Design review of a nanobody against a HicB-like antitoxin domain protein from Cyanophyceae

Target sequence: MKYSILIQWSEEDQVYVASLPEWGKYARTHGETYEEALENAQEVLEDLVYAYQQTQKPLPQPQTLQLA

Starting nanobody: QVQLVESGGGSVQAGGSLRLSCAASGRTFNVRLMAWFRQAPGKERENVAVIITRLGLAYYAESVKGRFTISRDNAKNTVYLQMNSLKPEDTAVYYCAAVAPGPNGYYTASIFKYWGQGTQVTVSS

Predicted starting complex, target first:
């Protein structure tokens, strides 16, 4: 898969937050380490793909990096 | 290893509302999606709604969008389907279903492993 995962530290919640930007502002999870946050995000990404397919929604287009 | 029990079905006149419940029990810790399906007489079983358990995000078939709401009790593995503005074409047996990943963390997207017994919903004109 070519979807983006953004991992940021949250001072308020004291965890790493992993966001899935192609899937909307509420598509996010967390972990106590970078590795945990990434693993959780990958699982959620699979669940999002499955949910979209089960409800016959078109998958969002991946936002790939474009450099000059 | 996961048991699903539906309740809340019945008969209602067109325009009415019903609320279905699905209680999950057993080894529910790795259930990643829960869904409602329906099957009308002589038709194929179809997905109605899906909820991603970790996110609480819900997705709907176009035919029910705006009328049905799937939700989940955060403290329990119980899923609800609120059905409003019911139409005769919503008449069907409604099934609760669940997906859990296999040992390697991946599951085929087309296979729900666990199913309830079904609950009848009848909408009359």
């Amino acid at each position: 898969m070519k979807y983006s995962i953004l991992i940021q530290w949250s001072e308020e919640d004291q965890v790493y937050v992993a966001s899935l930007p192609e899937w909307g502002k509420y598509a996010r999870t967390h972990g106590e380490t970078y590795e945990e946050a990434l693993e959780n995000a990958q699982e959620v990404l699979e669940d999002l793909v499955y949910a979209y397919q089960q409800t016959q929604k078109p998958l969002p287009q991946p936002q790939t990096l474009q450099l000059a | 290893q996961v048991q699903l029990v539906e309740s809340g079905g019945g008969s209602v006149q067109a325009g009415g509302s019903l609320r279905l419940s699905c209680a999950a029990s057993g080894r529910t810790f790795n259930v990643r999606l829960m869904a409602w399906f329906r099957q009308a007489p002589g038709k194929e079983r179809e997905n109605v709604a899906v909820i991603i358990t970790r996110l609480g995000l819900a997705y709907y078939a176009e035919s029910v969008k705006g009328r049905f709401t799937i939700s989940r009790d955060n403290a329990k593995n119980t899923v609800y389907l609120q059905m409003n503005s019911l139409k005769p074409e919503d008449t069907a047996v409604y099934y609760c279903a669940a997906v859990a990943p296999g040992p390697n963390g991946y599951y085929t997207a087309s296979i729900f492993k666990y199913w309830g017994q079904g609950t009848q919903v009848t909408v009359s004109s």

The site centers on a helical stretch of the target, acidic at E39, E43, E46 and D47 and more hydrophobic at V44, L48, Y50, A51 and Y52, with residues Y26 to T29 alongside. The starting binder meets the acids with R32 in CDR1 and R54 in CDR2, and the hydrophobic surface mainly with L33, I52, L55, Y59 and F112. Numbering is sequential along each chain and follows no antibody scheme. All structures and binding outcomes here are computed predictions, not measurements. Each trial mutates the incumbent, the best design so far.

Trial 1 is M34L+R54A+A109R, and according to the prediction it binds about as well as the incumbent. Binder R54 gives up a salt bridge to target E43 and a hydrogen bond to N40, and the alanine only grazes V44. Binder position 109 trades a backbone hydrogen bond to target Y50 for a faint contact, while position 34 stays off the interface. Losses and gains may be canceling. The starting design remains the incumbent.

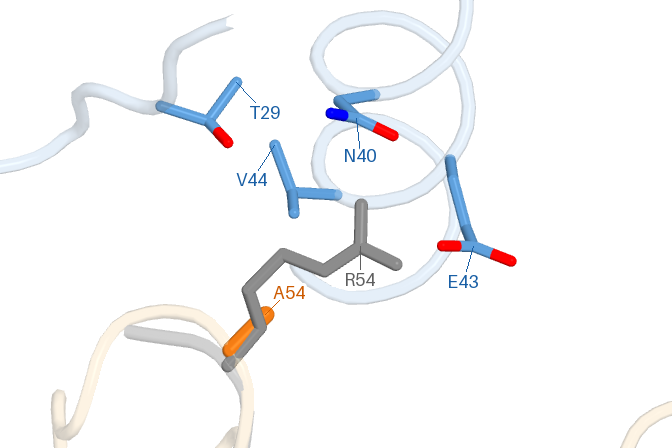
R54A beside target T29, N40, E43 and V44, with the old side chain gray, the new one orange and the target's residues blue. These views use one predicted model apiece and draw its polar contacts as dashes; some don't hold up in repeat predictions, and the text doesn't count them.

Trial 2 is R32I+Y59W, and its predicted outcome for engagement of the target is a loss. Binder R32 forms a salt bridge with target D47 and a hydrogen bond to the backbone of E43, both beyond an isoleucine side chain. Binder Y59 lies against target L48, A51, Y52, T55 and K57, where tryptophan may be too bulky. The variant has no reliable pose, and either mutation could be responsible.

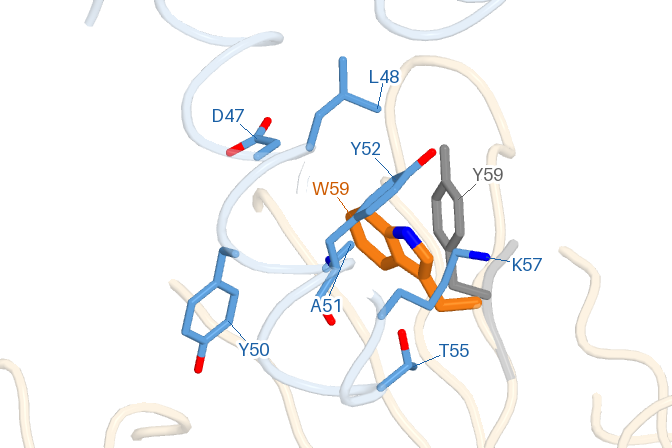
Y59W, overlaid on the earlier pose, near target L48, A51, Y52, T55 and K57.

Trial 3 puts L33V in the binder, likely a poorer binder than the incumbent. The leucine rests on target D47, Y50 and A51. The shorter valine may fill that space less well in this design, but the complex is too uncertainly modeled to show it.

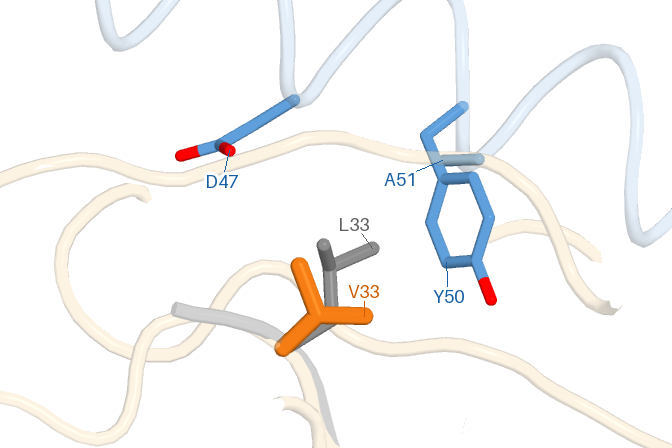
L33V, overlaid on the earlier pose, with target D47, Y50 and A51.

Trial 4, P101R+T108P+A109R, is predicted to enhance affinity by a large margin. Binder P101 has no lasting contact, whereas R101 forms a salt bridge with target E43. Binder R109 drops the backbone hydrogen bond to target Y50 and brushes E46, and P108 sits clear of the target. Elsewhere, binder S110 gains a hydrogen bond to target D47, and binder L55 reaches target A27. Added positive charge facing the acids is a plausible cause, though no mutation is isolated. All three are carried forward.

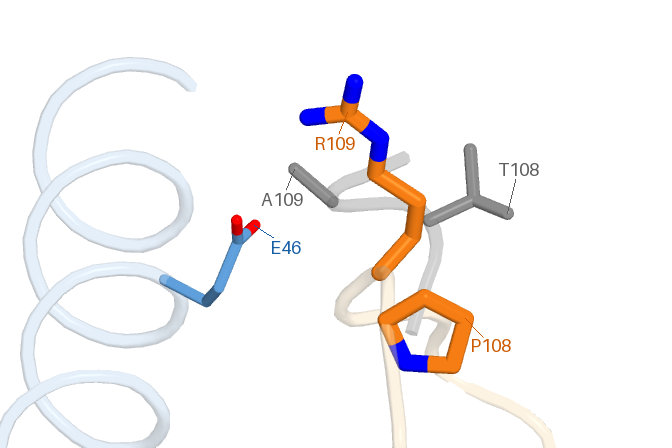
A109R and T108P near target E46, with the old binder overlaid on the new pose.

Trial 5 is Y59Q, which is predicted to bind less well than the incumbent. The glutamine keeps target Y52 and T55 and makes a hydrogen bond to K57, but leaves L48 and A51, and binder I52 also loses target A51. The new polar contact apparently does not repay the hydrophobic surface that the ring covers.

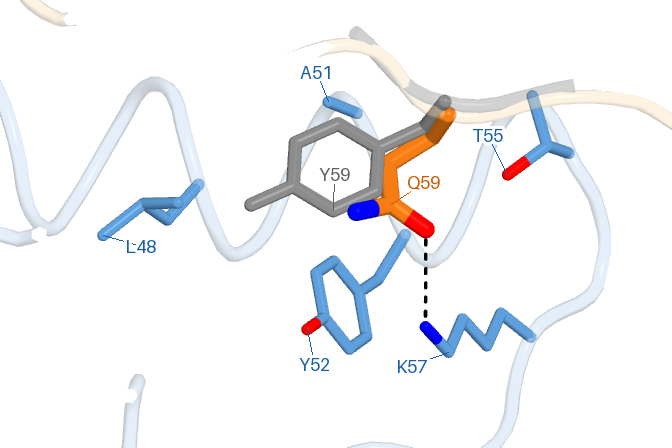
Y59Q with target L48, A51, Y52, T55 and K57.

Trial 6 is F112E, and the computed outcome is an improvement. Binder F112 lies against target Y50 and Q54, while the glutamate makes no stable contact, and binder S110 lets go of target D47 and Y50. In exchange, binder R32 adds a salt bridge to target E46, and binder R109 settles against the same acid. The benefit seems indirect, perhaps a shift of CDR3 that seats the arginines better. E112 joins the incumbent.

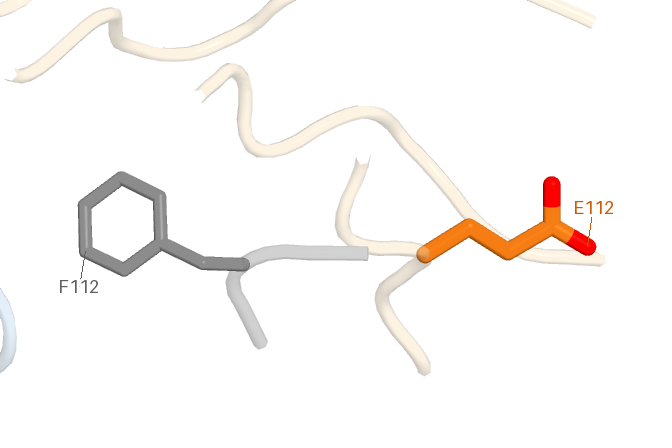
F112E, with the old binder overlaid on the new pose and no target residue near enough to draw.

Trial 7, R32D+R54Y+R109S, is likely a far poorer binder than the incumbent. It removes the salt bridges from binder R32 to target E46 and D47, from binder R54 to target E43, and from binder R109 to target E46. It also sets an aspartate opposite those acids. No dependable pose emerges, which is consistent with lost charge complementarity.

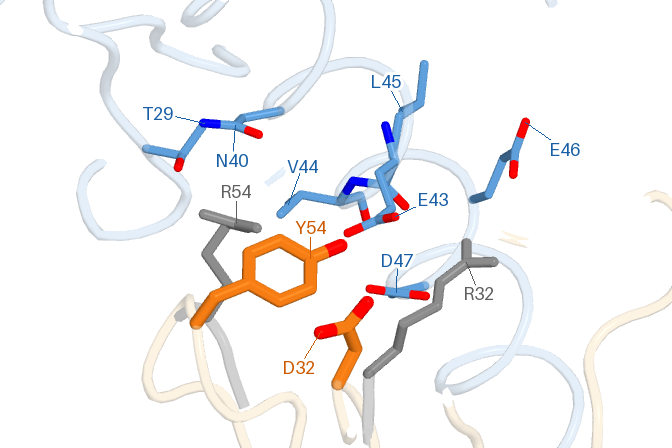
R54Y and R32D, overlaid on the earlier pose, with target T29, N40 and E43 through D47.

Trial 8, K113E, is an affinity-neutral change in the prediction. The binder's lysine only skims target Y50, and the glutamate has no persistent contact. Charge reversal seems to matter little at this edge of the interface. The incumbent keeps K113.

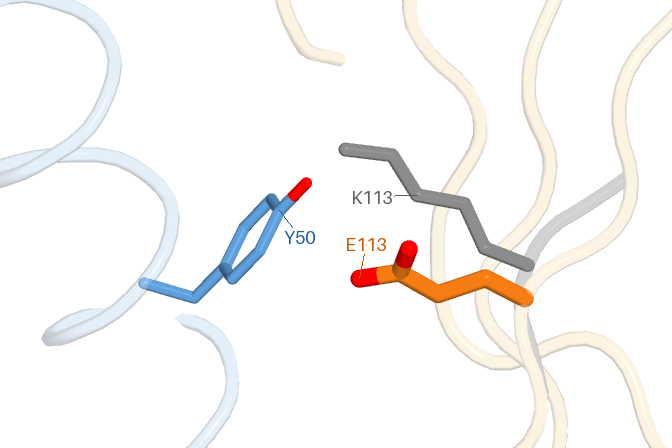
K113E beside target Y50.

Trial 9 is L33R+R101Y+Y107I, and the variant is predicted to bind far worse than the incumbent. A long, charged residue replaces the leucine on target D47 and Y50, the binder loses the R101 bridge to target E43, and binder Y107, only lightly touching target E46, becomes isoleucine. With no trustworthy pose, the effects cannot be separated.

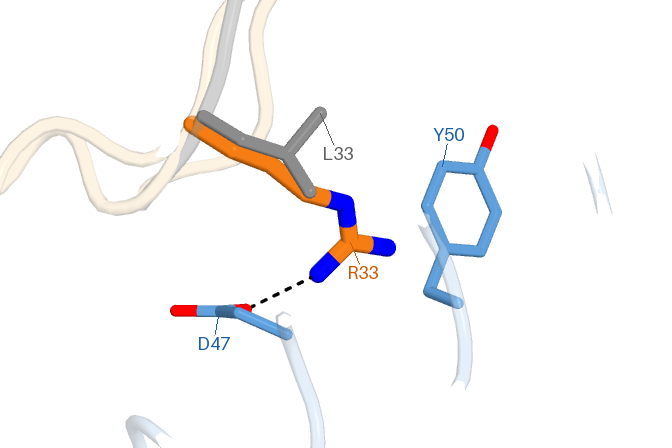
L33R with target D47 and Y50.

Trial 10 is L33G+Y107R, and its modeled outcome is a large loss. Glycine at binder position 33 abandons target D47 and Y50, and binder R54 slips off target T29. The new R107 finds no lasting partner despite the nearby acids. Lost packing at position 33 is a reasonable suspect, and extra positive charge alone does not appear to make up for it.

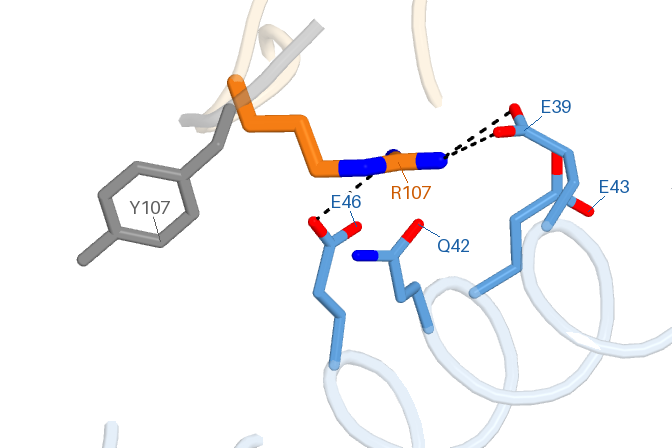
Y107R near target E39, Q42, E43 and E46.

Trial 11 puts I52T in the binder, likely a much poorer binder than the incumbent. The isoleucine sits against target D47, L48 and A51, whereas the smaller, polar threonine merely grazes D47 and A51. Binder L55 also loses target L48, binder R54 loses T29, and binder R101 packs less against E43. New contacts from binder V50 to target T55 and binder R54 to target N40 do not compensate. Binder I52 therefore looks like a hydrophobic anchor that positions its neighbors.

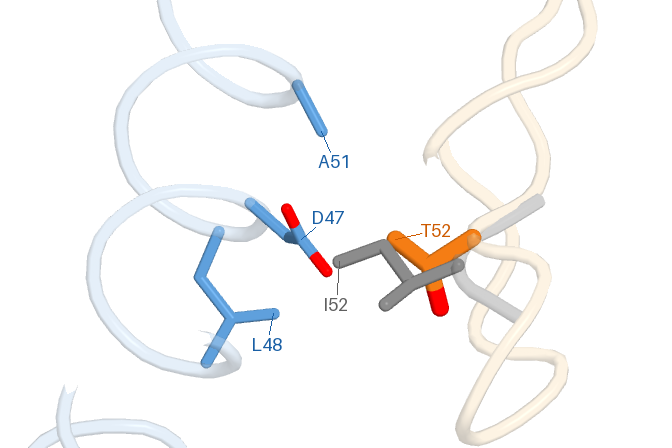
I52T with target D47, L48 and A51.

Trial 12, L33V+T53V, is predicted to enhance affinity. Binder V33 keeps the leucine's contacts with target D47 and Y50, and binder position 53 has no steady contact before or after, so the contacts do not explain the gain. L33V alone scores poorly as a binder in the predictions of trial 3, which suggests that T53V or the intervening CDR3 mutations change its effect. Both mutations are carried forward.

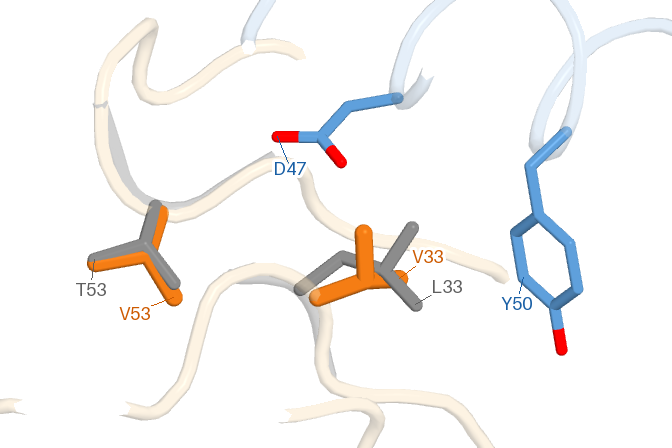
L33V and T53V with target D47 and Y50.

Trial 13 is R32Q+Y59G, and according to the prediction it binds far worse than the incumbent. Glutamine cannot form the binder's R32 salt bridges to target E46 and D47, and glycine leaves no side chain to cover target L48, A51, Y52 and T55. Both the charged and hydrophobic parts of the interface are stripped at once, and the pose becomes uncertain.

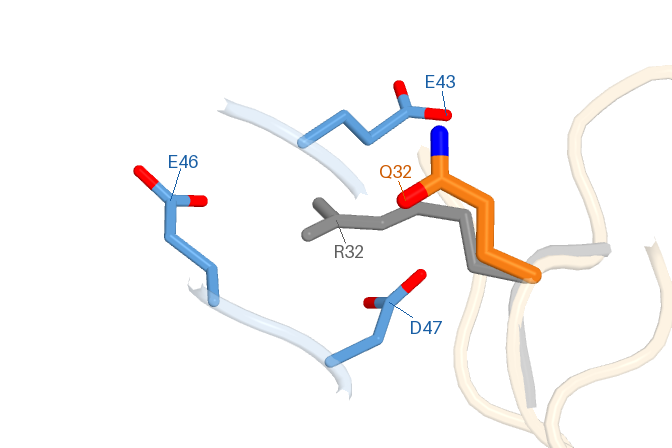
R32Q, overlaid on the earlier pose, with target E43, E46 and D47.

Trial 14 is R54A+S110D, and the predicted outcome is a loss. Binder A54 gives up target T29, N40 and the E43 salt bridge, keeping only a trace of V44. Binder R32 loses its bridge to target E46 and binder R101 its packing on E43, although binder Y59 gains target K57. Binder D110 makes no steady contact but adds negative charge near an acidic site. Since R54A is tolerated among the mutations of trial 1, its cost may depend on context, or S110D may be responsible.

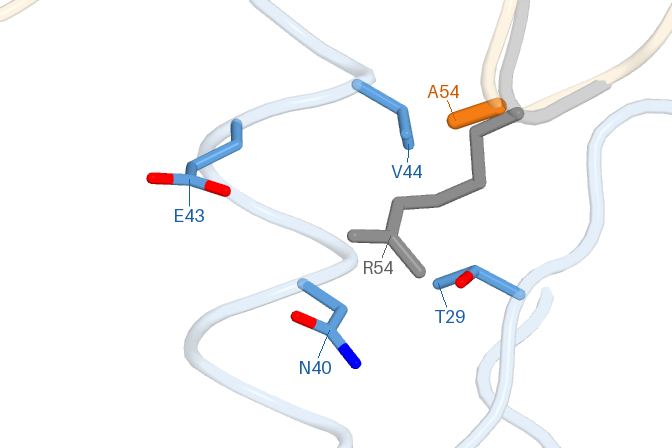
R54A with target T29, N40, E43 and V44.

Trial 15, R54T+R101Y+R109Y, is likely a far poorer binder than the incumbent. The binder's R54 and R101 bridges to target E43 disappear, as does its R109 bridge to E46. Binder Y101 makes a hydrogen bond to target D47, binder Y109 still leans on E46, and binder T54 makes only glancing contacts. Binder R32 shifts a bridge from target E46 to E43, and binder K65 approaches the like-charged target K57. Neutral contacts appear to be a poor substitute for the charge pairs.

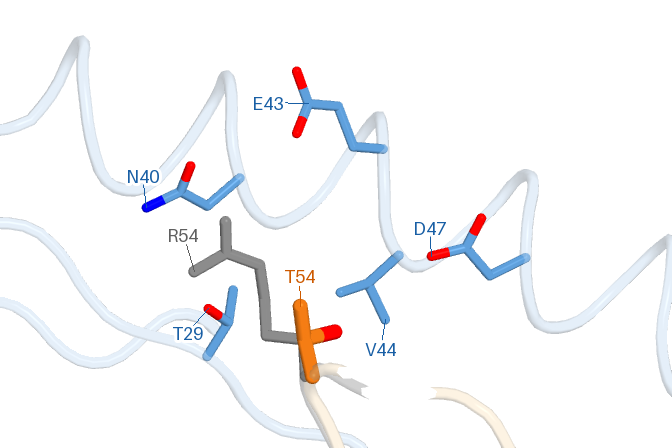
R54T with target T29, N40, E43, V44 and D47.

Trial 16, Y59W+R101Y, is computed to reduce affinity sharply. It enlarges the binder's ring over target L48, A51, Y52 and T55 and removes the R101 bridge to target E43, and no convincing pose results. Each mutation also occurs in other unfavorable combinations, but neither is tested alone.

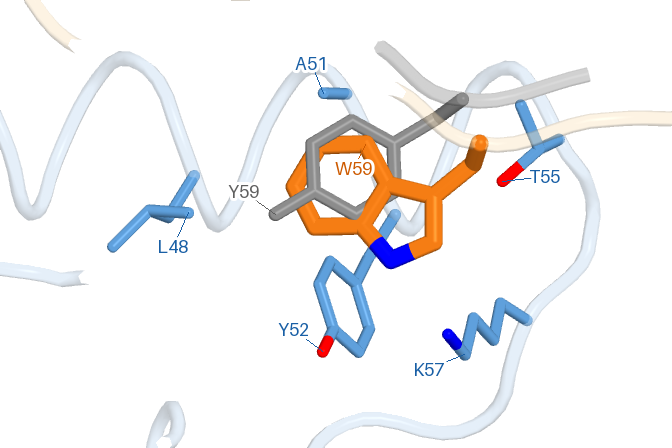
Y59W with target L48, A51, Y52, T55 and K57.

Trial 17 is R32N+R54Y+Y59N, which is predicted to bind far worse than the incumbent. The binder loses two arginines that pair with target E43, E46 and D47, and a small polar residue replaces its ring on target L48 and A51. The variant cannot be placed with confidence, so the explanation rests on the contacts given up.

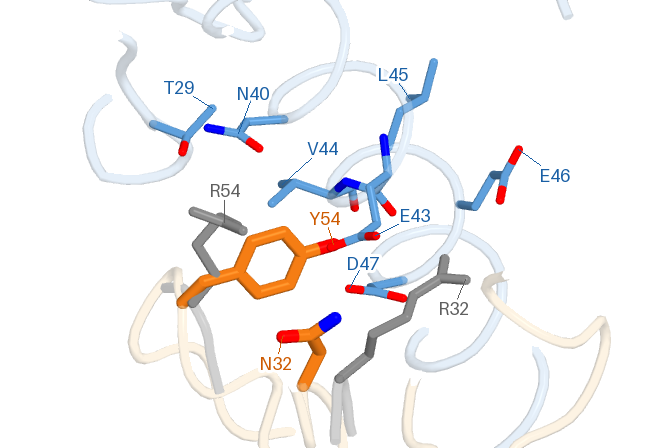
R54Y and R32N, overlaid on the earlier pose, with target T29, N40 and E43 through D47.

The best design is that of trial 12, carrying L33V+T53V+P101R+T108P+A109R+F112E. It is predicted to bind far better than the start, with a confidently modeled interface.

Final nanobody: QVQLVESGGGSVQAGGSLRLSCAASGRTFNVRVMAWFRQAPGKERENVAVIIVRLGLAYYAESVKGRFTISRDNAKNTVYLQMNSLKPEDTAVYYCAAVARGPNGYYPRSIEKYWGQGTQVTVSS

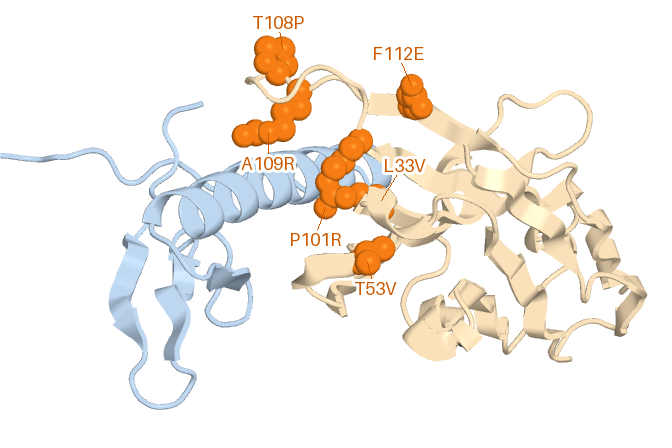
The whole final complex, with the target pale blue, the binder pale orange and side chains that differ from the start as orange spheres.

The predictions favor a binder that pairs arginines with the target's acids and covers the adjoining hydrophobic surface. Binder R32 serves target E46 and D47, binder R54 and R101 serve target E43, and binder R109 serves target E46 and Q42. This evidence is collective, since no arginine is changed alone, and R54 is dispensable in one early combination.

The clearest single-position preferences are for isoleucine over threonine at binder 52, against target D47, L48 and A51, and tyrosine over glutamine at binder 59, against target L48, A51, Y52 and T55. Binder L55 extends this hydrophobic cover to target V44 and A27. Binder 33 appears to need an aliphatic side chain on target D47 and Y50, with valine favored only in the later design alongside V53.

The predictions argue against shrinking the residues at binder 52 and 59 or making them more polar, and against neutralizing several arginines together. Combinations with glycine or arginine at 33, or tryptophan at 59, also fare poorly. Negative charge is acceptable away from the target's acids, being favored at binder 112 and neutral at 113.